A nanobody against a DUF6883 domain, swap by swap

The target was a DUF6883 domain-containing protein from Gammaproteobacteria, possibly one domain of a longer chain. Its sequence: MVANAGKTAGKAESSIPDKLSGPTENWKKYTHAETVAQTSATGRLVNADKAVIDPSKITSYALNPEHPKGGDKARVFQSALGYNQSNAADLIAKVQAGAKTSPVKMGSSDKFGQRMTIDMTITGPNGKTAIVRTGWIYDVGSTTPRLTTIYVNK

The binder was a nanobody of 122 residues. Its starting sequence: QVQLQESGGGLVQAGGSLRLSCAASGTTSKIDYMGWYRQAPGKERELVAGIYSSGVTNYADSVKGRFTISRDNAKNTVYLQMNSLKPEDTAVYYCAVEVARGGNYFGEYPYWGQGTQVTVSS

The two are predicted to dock like this:
Amino acid sequence: MVANAGKTAGKAESSIPDKLSGPTENWKKYTHAETVAQTSATGRLVNADKAVIDPSKITSYALNPEHPKGGDKARVFQSALGYNQSNAADLIAKVQAGAKTSPVKMGSSDKFGQRMTIDMTITGPNGKTAIVRTGWIYDVGSTTPRLTTIYVNK
Amino acid sequence: QVQLQESGGGLVQAGGSLRLSCAASGTTSKIDYMGWYRQAPGKERELVAGIYSSGVTNYADSVKGRFTISRDNAKNTVYLQMNSLKPEDTAVYYCAVEVARGGNYFGEYPYWGQGTQVTVSS
């Protein structure tokens, strides 16, 4: 078994045309490898509408100034964009929307899955704009991405 | 440094149920994401279900409606309730955890269990 991103990317280029050749039959459900390849080929996060986003990564970590490991990132969210725990819902909504629309950069692939980043230009409640970097993974065998990390990329 | 103790595997007839458990120890760091993966002979390992400390879940399509993942944050233990088992669920089931990391870190799952065999006979 080879978990090589190069082989996965090669397969993606050959599998997409099936959607263009036939109007009538259901196209087969994509595999993990096909999903990864399609995301790489299009630069868009396949199944972004089904992405698993735990809001507590934003409310309890990224925007929590008392968090032992993430407190500095919370302070950057406040200073750069004006986010804190009281207005976290706005950030969550923008991350959900950005996952559907923003370009994907492919990251490492390993036995855990395919990692990716999406940089989102966000205008915060304070009227300032910054790039928010989000990390994502397709877990091995999965076609649904999940959020792994989020921070202001300064 | 994190140790994972899986239990609950075994032989069961199709249509039956099993409950897997995995206890994590050896860390004072918060465990962010816990998950179950499986590998059948001749197949690649695949996600079965995962759960964040908040209770938000992620399921493979093949197990939705049949399997339920849950966790006890006080015990750092994740569970997988497997109902309506089918022969195609036969696999070694692995527990995996992601320990929370600071800042900008994009880490792998740092820790895997040794696996527990689940065999579903027809």

The site spanned helix, strand and loop on the target, mixing the charges of D54, K57, D139 and R146 with the hydrophobic surfaces of F112, V140 and Y151. The binder's CDR1 and CDR2 lay around target D54, K57 and R146, CDR3 reached toward F112 and Y151, and framework residues Y37 and L47 held the target's D139 and V140.

All structures and binding outcomes here were computed, and none was measured. Each variant was compared with the template, meaning the leading design at that moment. Swaps were always in the binder, and numbering runs sequentially along each chain, without an antibody scheme.

We began in CDR3 with A to L at position 100, where alanine had no lasting contact with the target. The variant ranked about the same and was set aside. Leucine reached target Y61, but that hydrophobic contact apparently added little by itself.

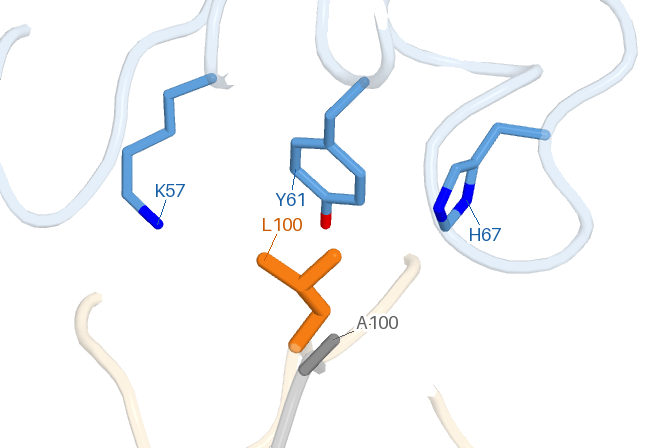
A to L at 100 near target K57, Y61 and H67, with the old side chain gray, the new one orange and target residues blue. The close-ups each come from a single predicted structure, whose polar contacts are dashed; the description keeps to bonds found in a majority of the models.

Also in CDR3 came N to V at position 104, where asparagine grazed target K73. This swap was predicted to be tolerated, with no real gain, and the template stayed. Valine rested against target Y151, perhaps an even trade of one modest contact for another.

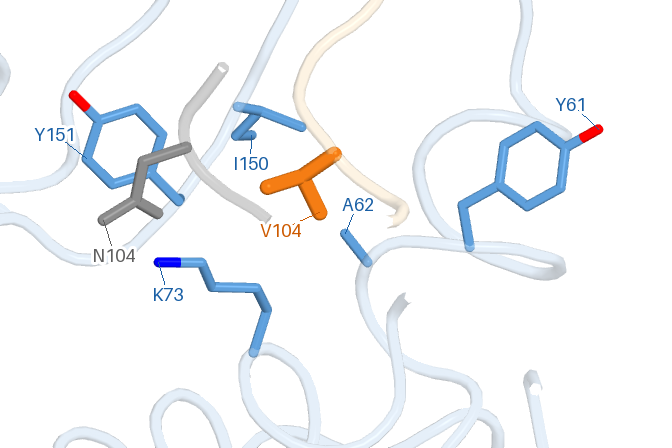
N to V at 104 near target K73 and Y151, with the old binder laid onto the new pose.

In CDR1, Y to R at position 33 replaced a ring that leaned on target R146. The modelled interaction got stronger, and this variant became the template. The binder shifted, and arginine formed a salt bridge with target D139 while still lying against R146. Arginines can stack despite their like charges, especially with an acid nearby, so the bridge probably outweighed the repulsion.

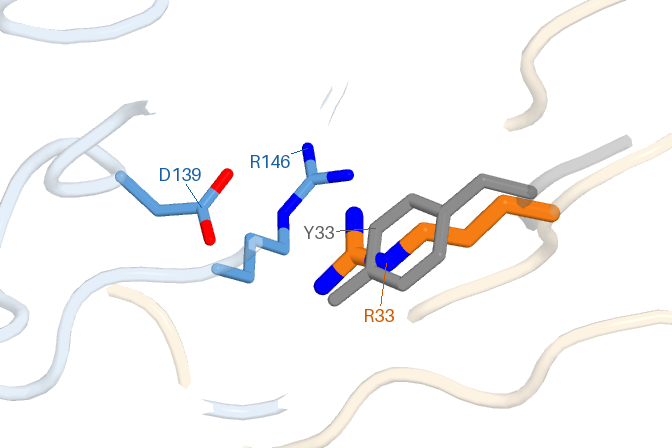
Y to R at 33 beside target D139 and R146.

The next variant combined A to L at position 100, Y to G at 105 and G to D at 107. The old residues only brushed the target: alanine at Y61, tyrosine at K57, T148 and T149, and glycine at R115. It ranked better, and all three swaps were carried forward.

The binder settled differently, with L100 against target Y61 and the G105 backbone hydrogen-bonded to target T149 and Y151. D107 made hydrogen bonds to target Y61 and T149 and a salt bridge with K73. Binder D61, N104 and E108 also picked up target K29, Y151 and R146, respectively. Removing the tyrosine may have let the loop approach closely enough to seat the aspartate, though no single swap could be credited.

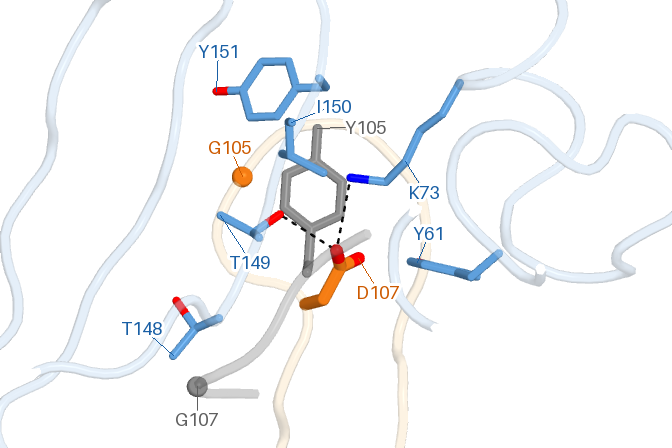
Y to G at 105 and G to D at 107 near target Y61, K73, T149 and Y151, with the old binder laid onto the new pose.

In CDR2, Y to K at position 52 replaced a tyrosine that rested on target D54 and hydrogen-bonded to R146. This was predicted to diminish binding sharply, and the variant was dropped. It could not be placed reliably on the target. Lysine might have paired with D54, but it lacked the ring and probably brought unwelcome charge toward R146.

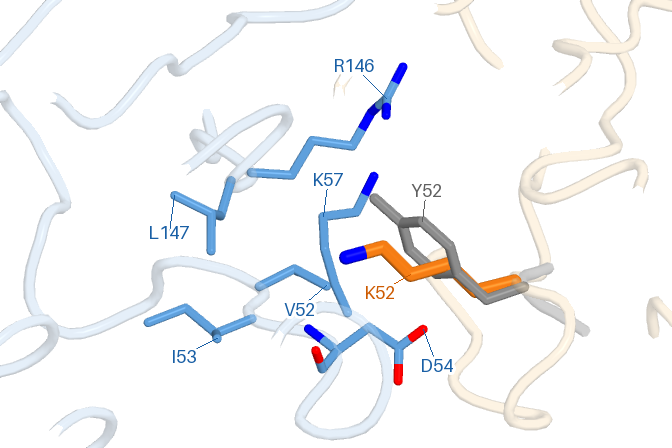
Y to K at 52 near target D54, K57 and R146, with the variant laid onto the earlier pose.

Then came D to E at position 107, where aspartate engaged target Y61, T149 and K73. The variant ranked far worse, so aspartate stayed. Glutamate kept no persistent contact, and binder Y37, D61 and F106 lost their hold on target V140, K29 and R115. With the charge unchanged, the likely problem was an extra methylene that misplaced the carboxylate.

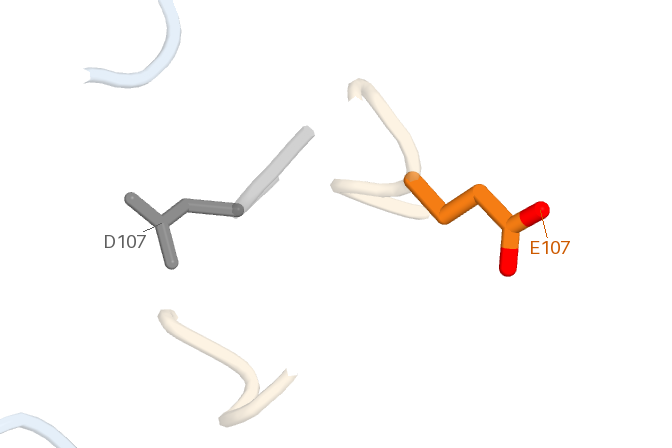
D to E at 107, with the old binder laid onto the new pose.

The swap V to P at position 56 altered a CDR2 residue that sat against target D54. The modelled interaction got much weaker, and the swap was discarded. Proline did not maintain contact with the target, and its constrained backbone may have distorted this part of CDR2.

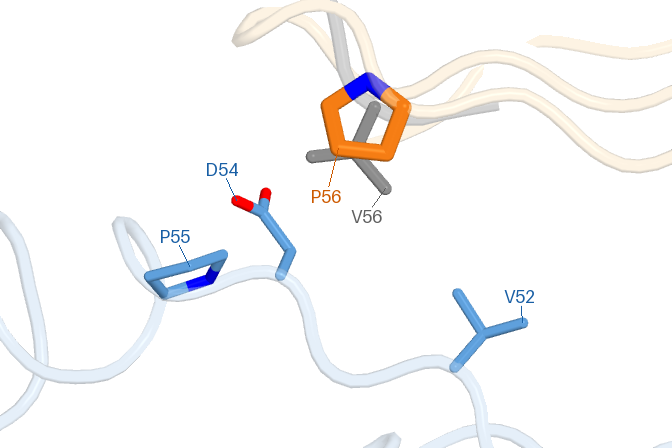
V to P at 56 near target V52, D54 and P55.

Another variant paired S to E at position 29 with D to N at 107. The CDR1 serine skimmed target K69, while the aspartate bonded to target Y61, T149 and K73. The pair was predicted to be damaging and was not kept. E29 still only skimmed K69, N107 disengaged, and the binder's D61 contact with K29 and G105 bond to T149 disappeared. Losing the charge at 107 was a plausible cause, although it was not tested alone.

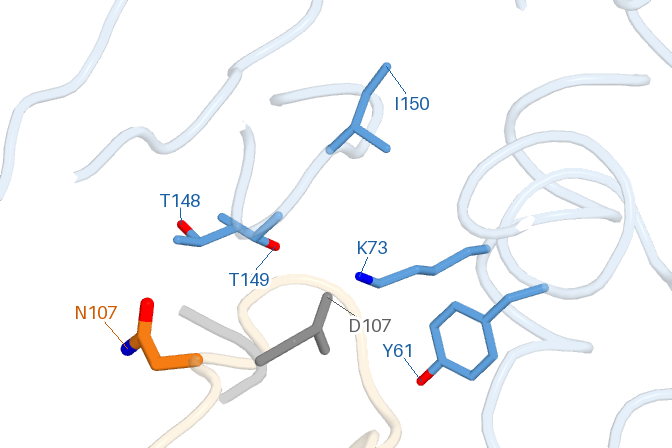
D to N at 107 near target Y61, K73 and T149.

Next were D to N at position 32, R to K at 33 and F to P at 106. The aspartate bridged to target K57 near D54, the arginine bridged to D139 beside R146, and the phenylalanine covered target R115, T117 and G135. This variant ranked far worse and was set aside. With no trustworthy pose to inspect, the loss could have come from disturbed CDR1 salt bridges, a stiffened CDR3, or both.

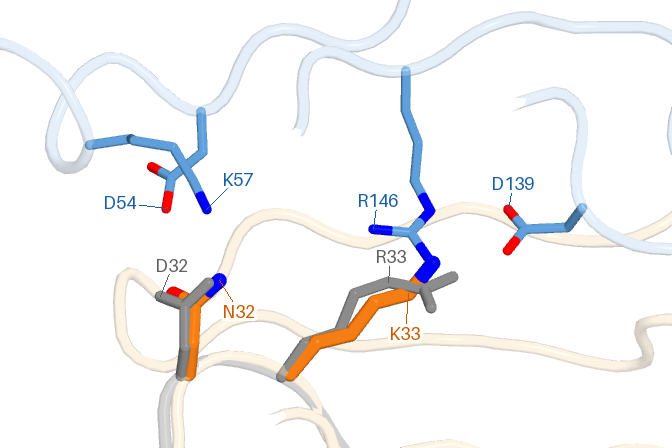
D to N at 32 and R to K at 33 near target D54, K57, D139 and R146, with the variant laid onto the earlier pose.

Back in CDR2, S to R at position 54 replaced a serine hydrogen-bonded to the target's D54. Predicted binding fell steeply, and serine was retained. No dependable arrangement of the complex emerged. Arginine offered a complementary charge, but was probably too long for a spot where a small hydroxyl already reached the acid.

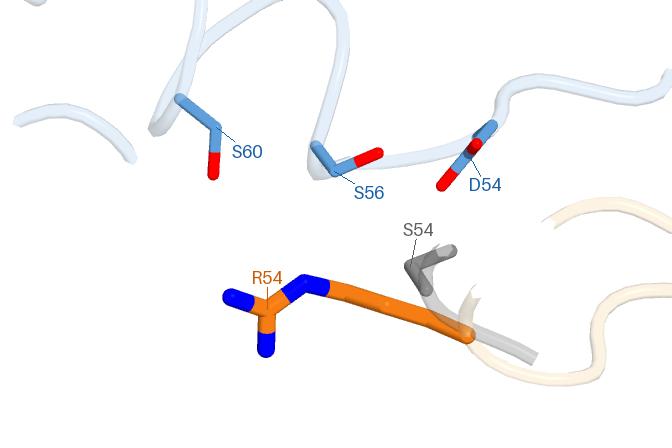
S to R at 54 near target D54, S56 and S60.

We then saw D to N at position 32 together with D to E at 107, changing the aspartates that bridged to target K57 and K73. The modelled interaction became far weaker, and neither swap was kept. N32 only grazed target D54 and K57, and E107 only T148. Binder Y37, V56 and D61 lost contacts, while binder E46 gained one with target V140. Since E107 had been so costly alone, this said little about position 32.

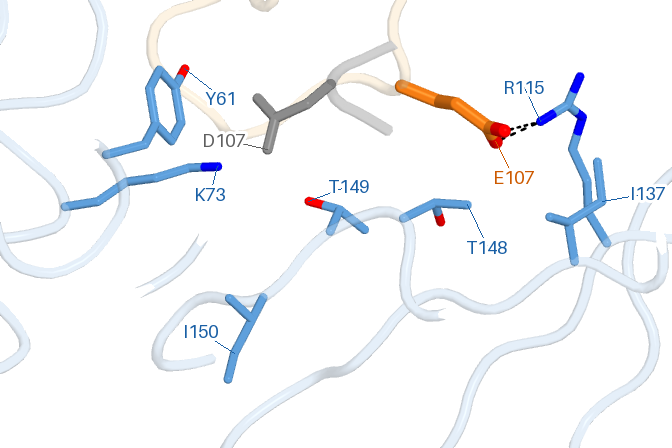
D to E at 107 near target Y61, K73, T148 and T149.

D to P at position 32 came with P to F at 110, replacing the partner of target K57 and a CDR3 proline resting on target F112. The combination was predicted to be severely damaging and was dropped. F110 still met F112, but P32 had no stable partner and the binder moved. Its L100 reached target K69, while contacts including the R33 bridge to target D139 broke. Proline may have bent CDR1, or the larger ring may have displaced the binder.

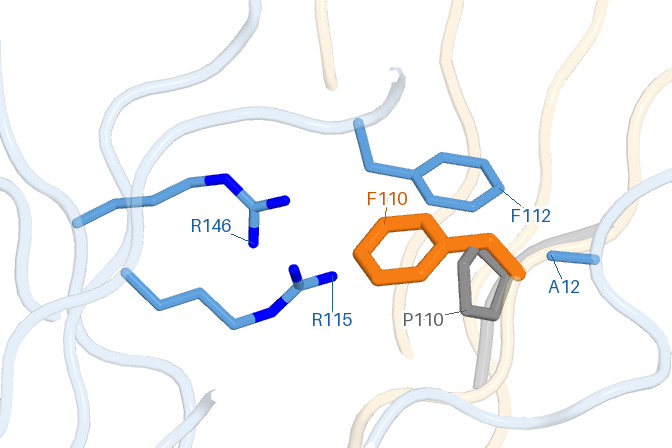
P to F at 110 near target F112, R115 and R146, with the old binder laid onto the new pose.

Within CDR3, F to Q at position 106 was joined by P to S at 110. The phenylalanine lay over target R115, T117 and G135, and the proline against F112. Together the swaps were predicted to boost binding, and both entered the template.

Q106 only brushed target R115 and T149, while S110 stayed against F112. Binder E108 traded its salt bridges to target K57 and R146 for one with R115, and G105 lost its bond to T149. Removing the ring may have opened R115 to the glutamate, or serine may have relaxed the loop; the two effects were not separated.

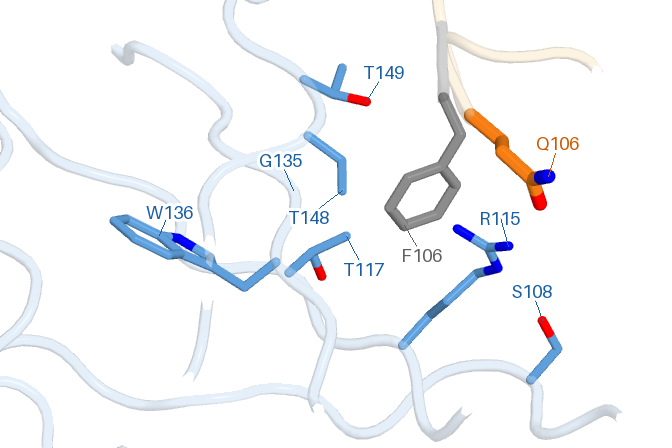
F to Q at 106 near target R115, T117, G135 and T149.

The following variant carried D to Q at position 32 and L to E at 100, whose old residues bridged to target K57 and leaned on Y61. It ranked far worse, leaving the template in place. Q32 hydrogen-bonded to K57 and E100 still touched Y61, but binder R33 lost target D139, and binder D107 lost its bonds to Y61 and K73. A neutral residue at 32 or a second acid near D107 could have unsettled those pairs.

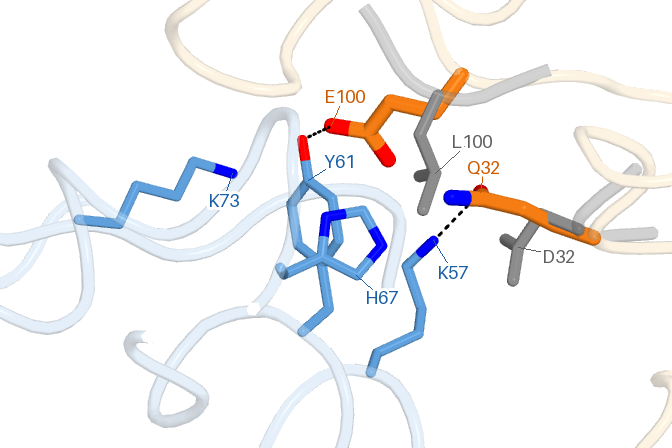
D to Q at 32 and L to E at 100 near target K57, Y61 and K73.

L to R at position 100, G to A at 102 and E to S at 108 arrived together. Leucine rested on target Y61, glycine grazed Y61 and K69, and glutamate bridged to R115. The set was predicted to diminish binding greatly and was discarded. Its placement was too uncertain to read contacts from, but making CDR3 more positive probably suited the target's nearby lysines and R115 poorly.

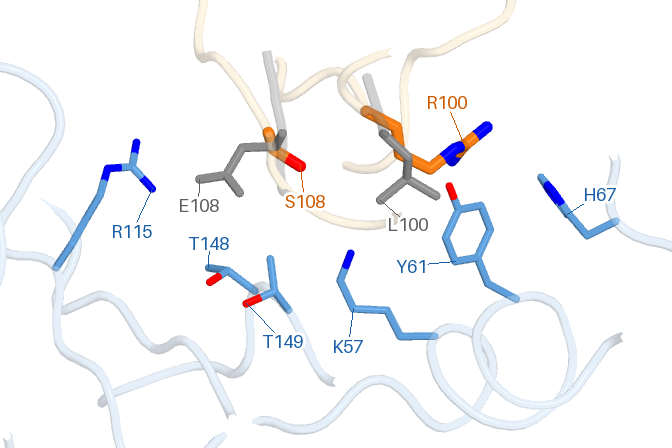
L to R at 100 and E to S at 108 near target K57, Y61 and R115.

Next came G to S at position 103 with Q to E at 106. The glycine's backbone hydrogen-bonded to target K73, and the glutamine lightly touched target R115 and T149. The modelled interaction weakened drastically, so the template stood. S103 merely skimmed target K69 and K73, and E106 found no lasting partner. The backbone bond may have needed glycine's flexibility, though the added acid could also have contributed.

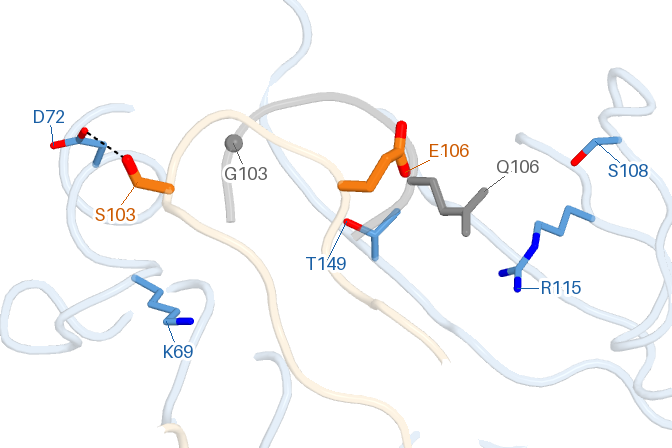
G to S at 103 and Q to E at 106 near target K69, R115 and T149.

Another variant brought R to W at position 33, R to E at 101 and E to W at 108. The old residues respectively bridged to target D139, grazed K69 and bridged to R115. It ranked far worse and was not carried forward. W33 lay against target R146, W108 against R115 and T148, and binder E101 and S29 both engaged target K69. However, binder Y52 and G103 lost their hydrogen bonds to target R146 and K73. The new contacts apparently could not replace those bonds and the original salt bridges.

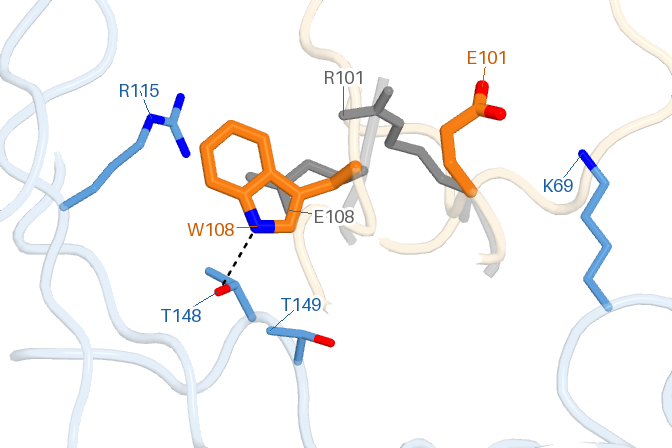
R to E at 101 and E to W at 108 near target K69, R115 and T148.

The swap V to I at position 56 enlarged the CDR2 residue lying against target D54. It was predicted to diminish binding, and valine stayed. Isoleucine kept that contact, and binder D107 even regained a hydrogen bond to target T149, so the contacts did not explain the decline.

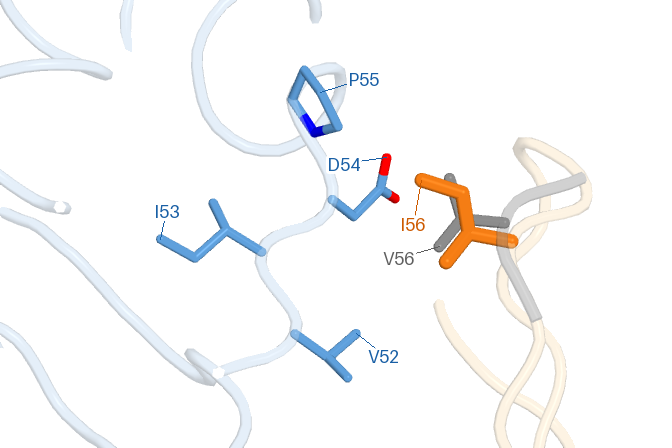
V to I at 56 near target V52, D54 and P55.

The best design overall was therefore the template carrying R33, L100, G105, Q106, D107 and S110. It ranked far better than the start, and its interface was predicted with confidence. Its sequence: QVQLQESGGGLVQAGGSLRLSCAASGTTSKIDRMGWYRQAPGKERELVAGIYSSGVTNYADSVKGRFTISRDNAKNTVYLQMNSLKPEDTAVYYCAVEVLRGGNGQDEYSYWGQGTQVTVSS

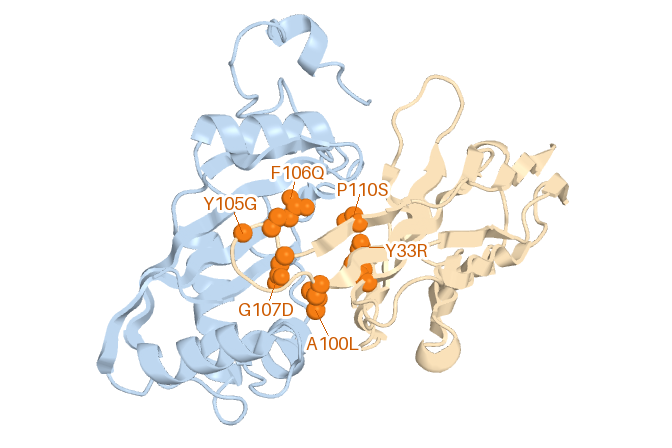
The whole final complex, with the target pale blue, the binder pale orange and the side chains that differ from the start as orange spheres.

For this target, the predictions favored well-placed charges with side chains of the right length. The clearest were binder R33, reaching target D139, and binder D107, reaching K73 and Y61. Against target D54, they favored tyrosine at 52, a small hydroxyl at 54 and valine at 56. Binder D32 and E108, paired with target K57 and R115, and binder G103, bonded to K73, also looked worth keeping, though they were only changed alongside other swaps. Binder E98 paired with target R146, and the framework's Y37, L47 and W112 supported the interface at target D139, V140 and F112, all without being varied.

In CDR3, the predictions favored leucine at 100, glycine at 105, glutamine at 106 and serine at 110, in the combinations tried. They argued against long basic residues at 52 or 54, proline or isoleucine at 56, and a longer acid at 107. Less certainly, they also discouraged a neutral residue at 107 and trading salt bridges for bulky aromatic rings.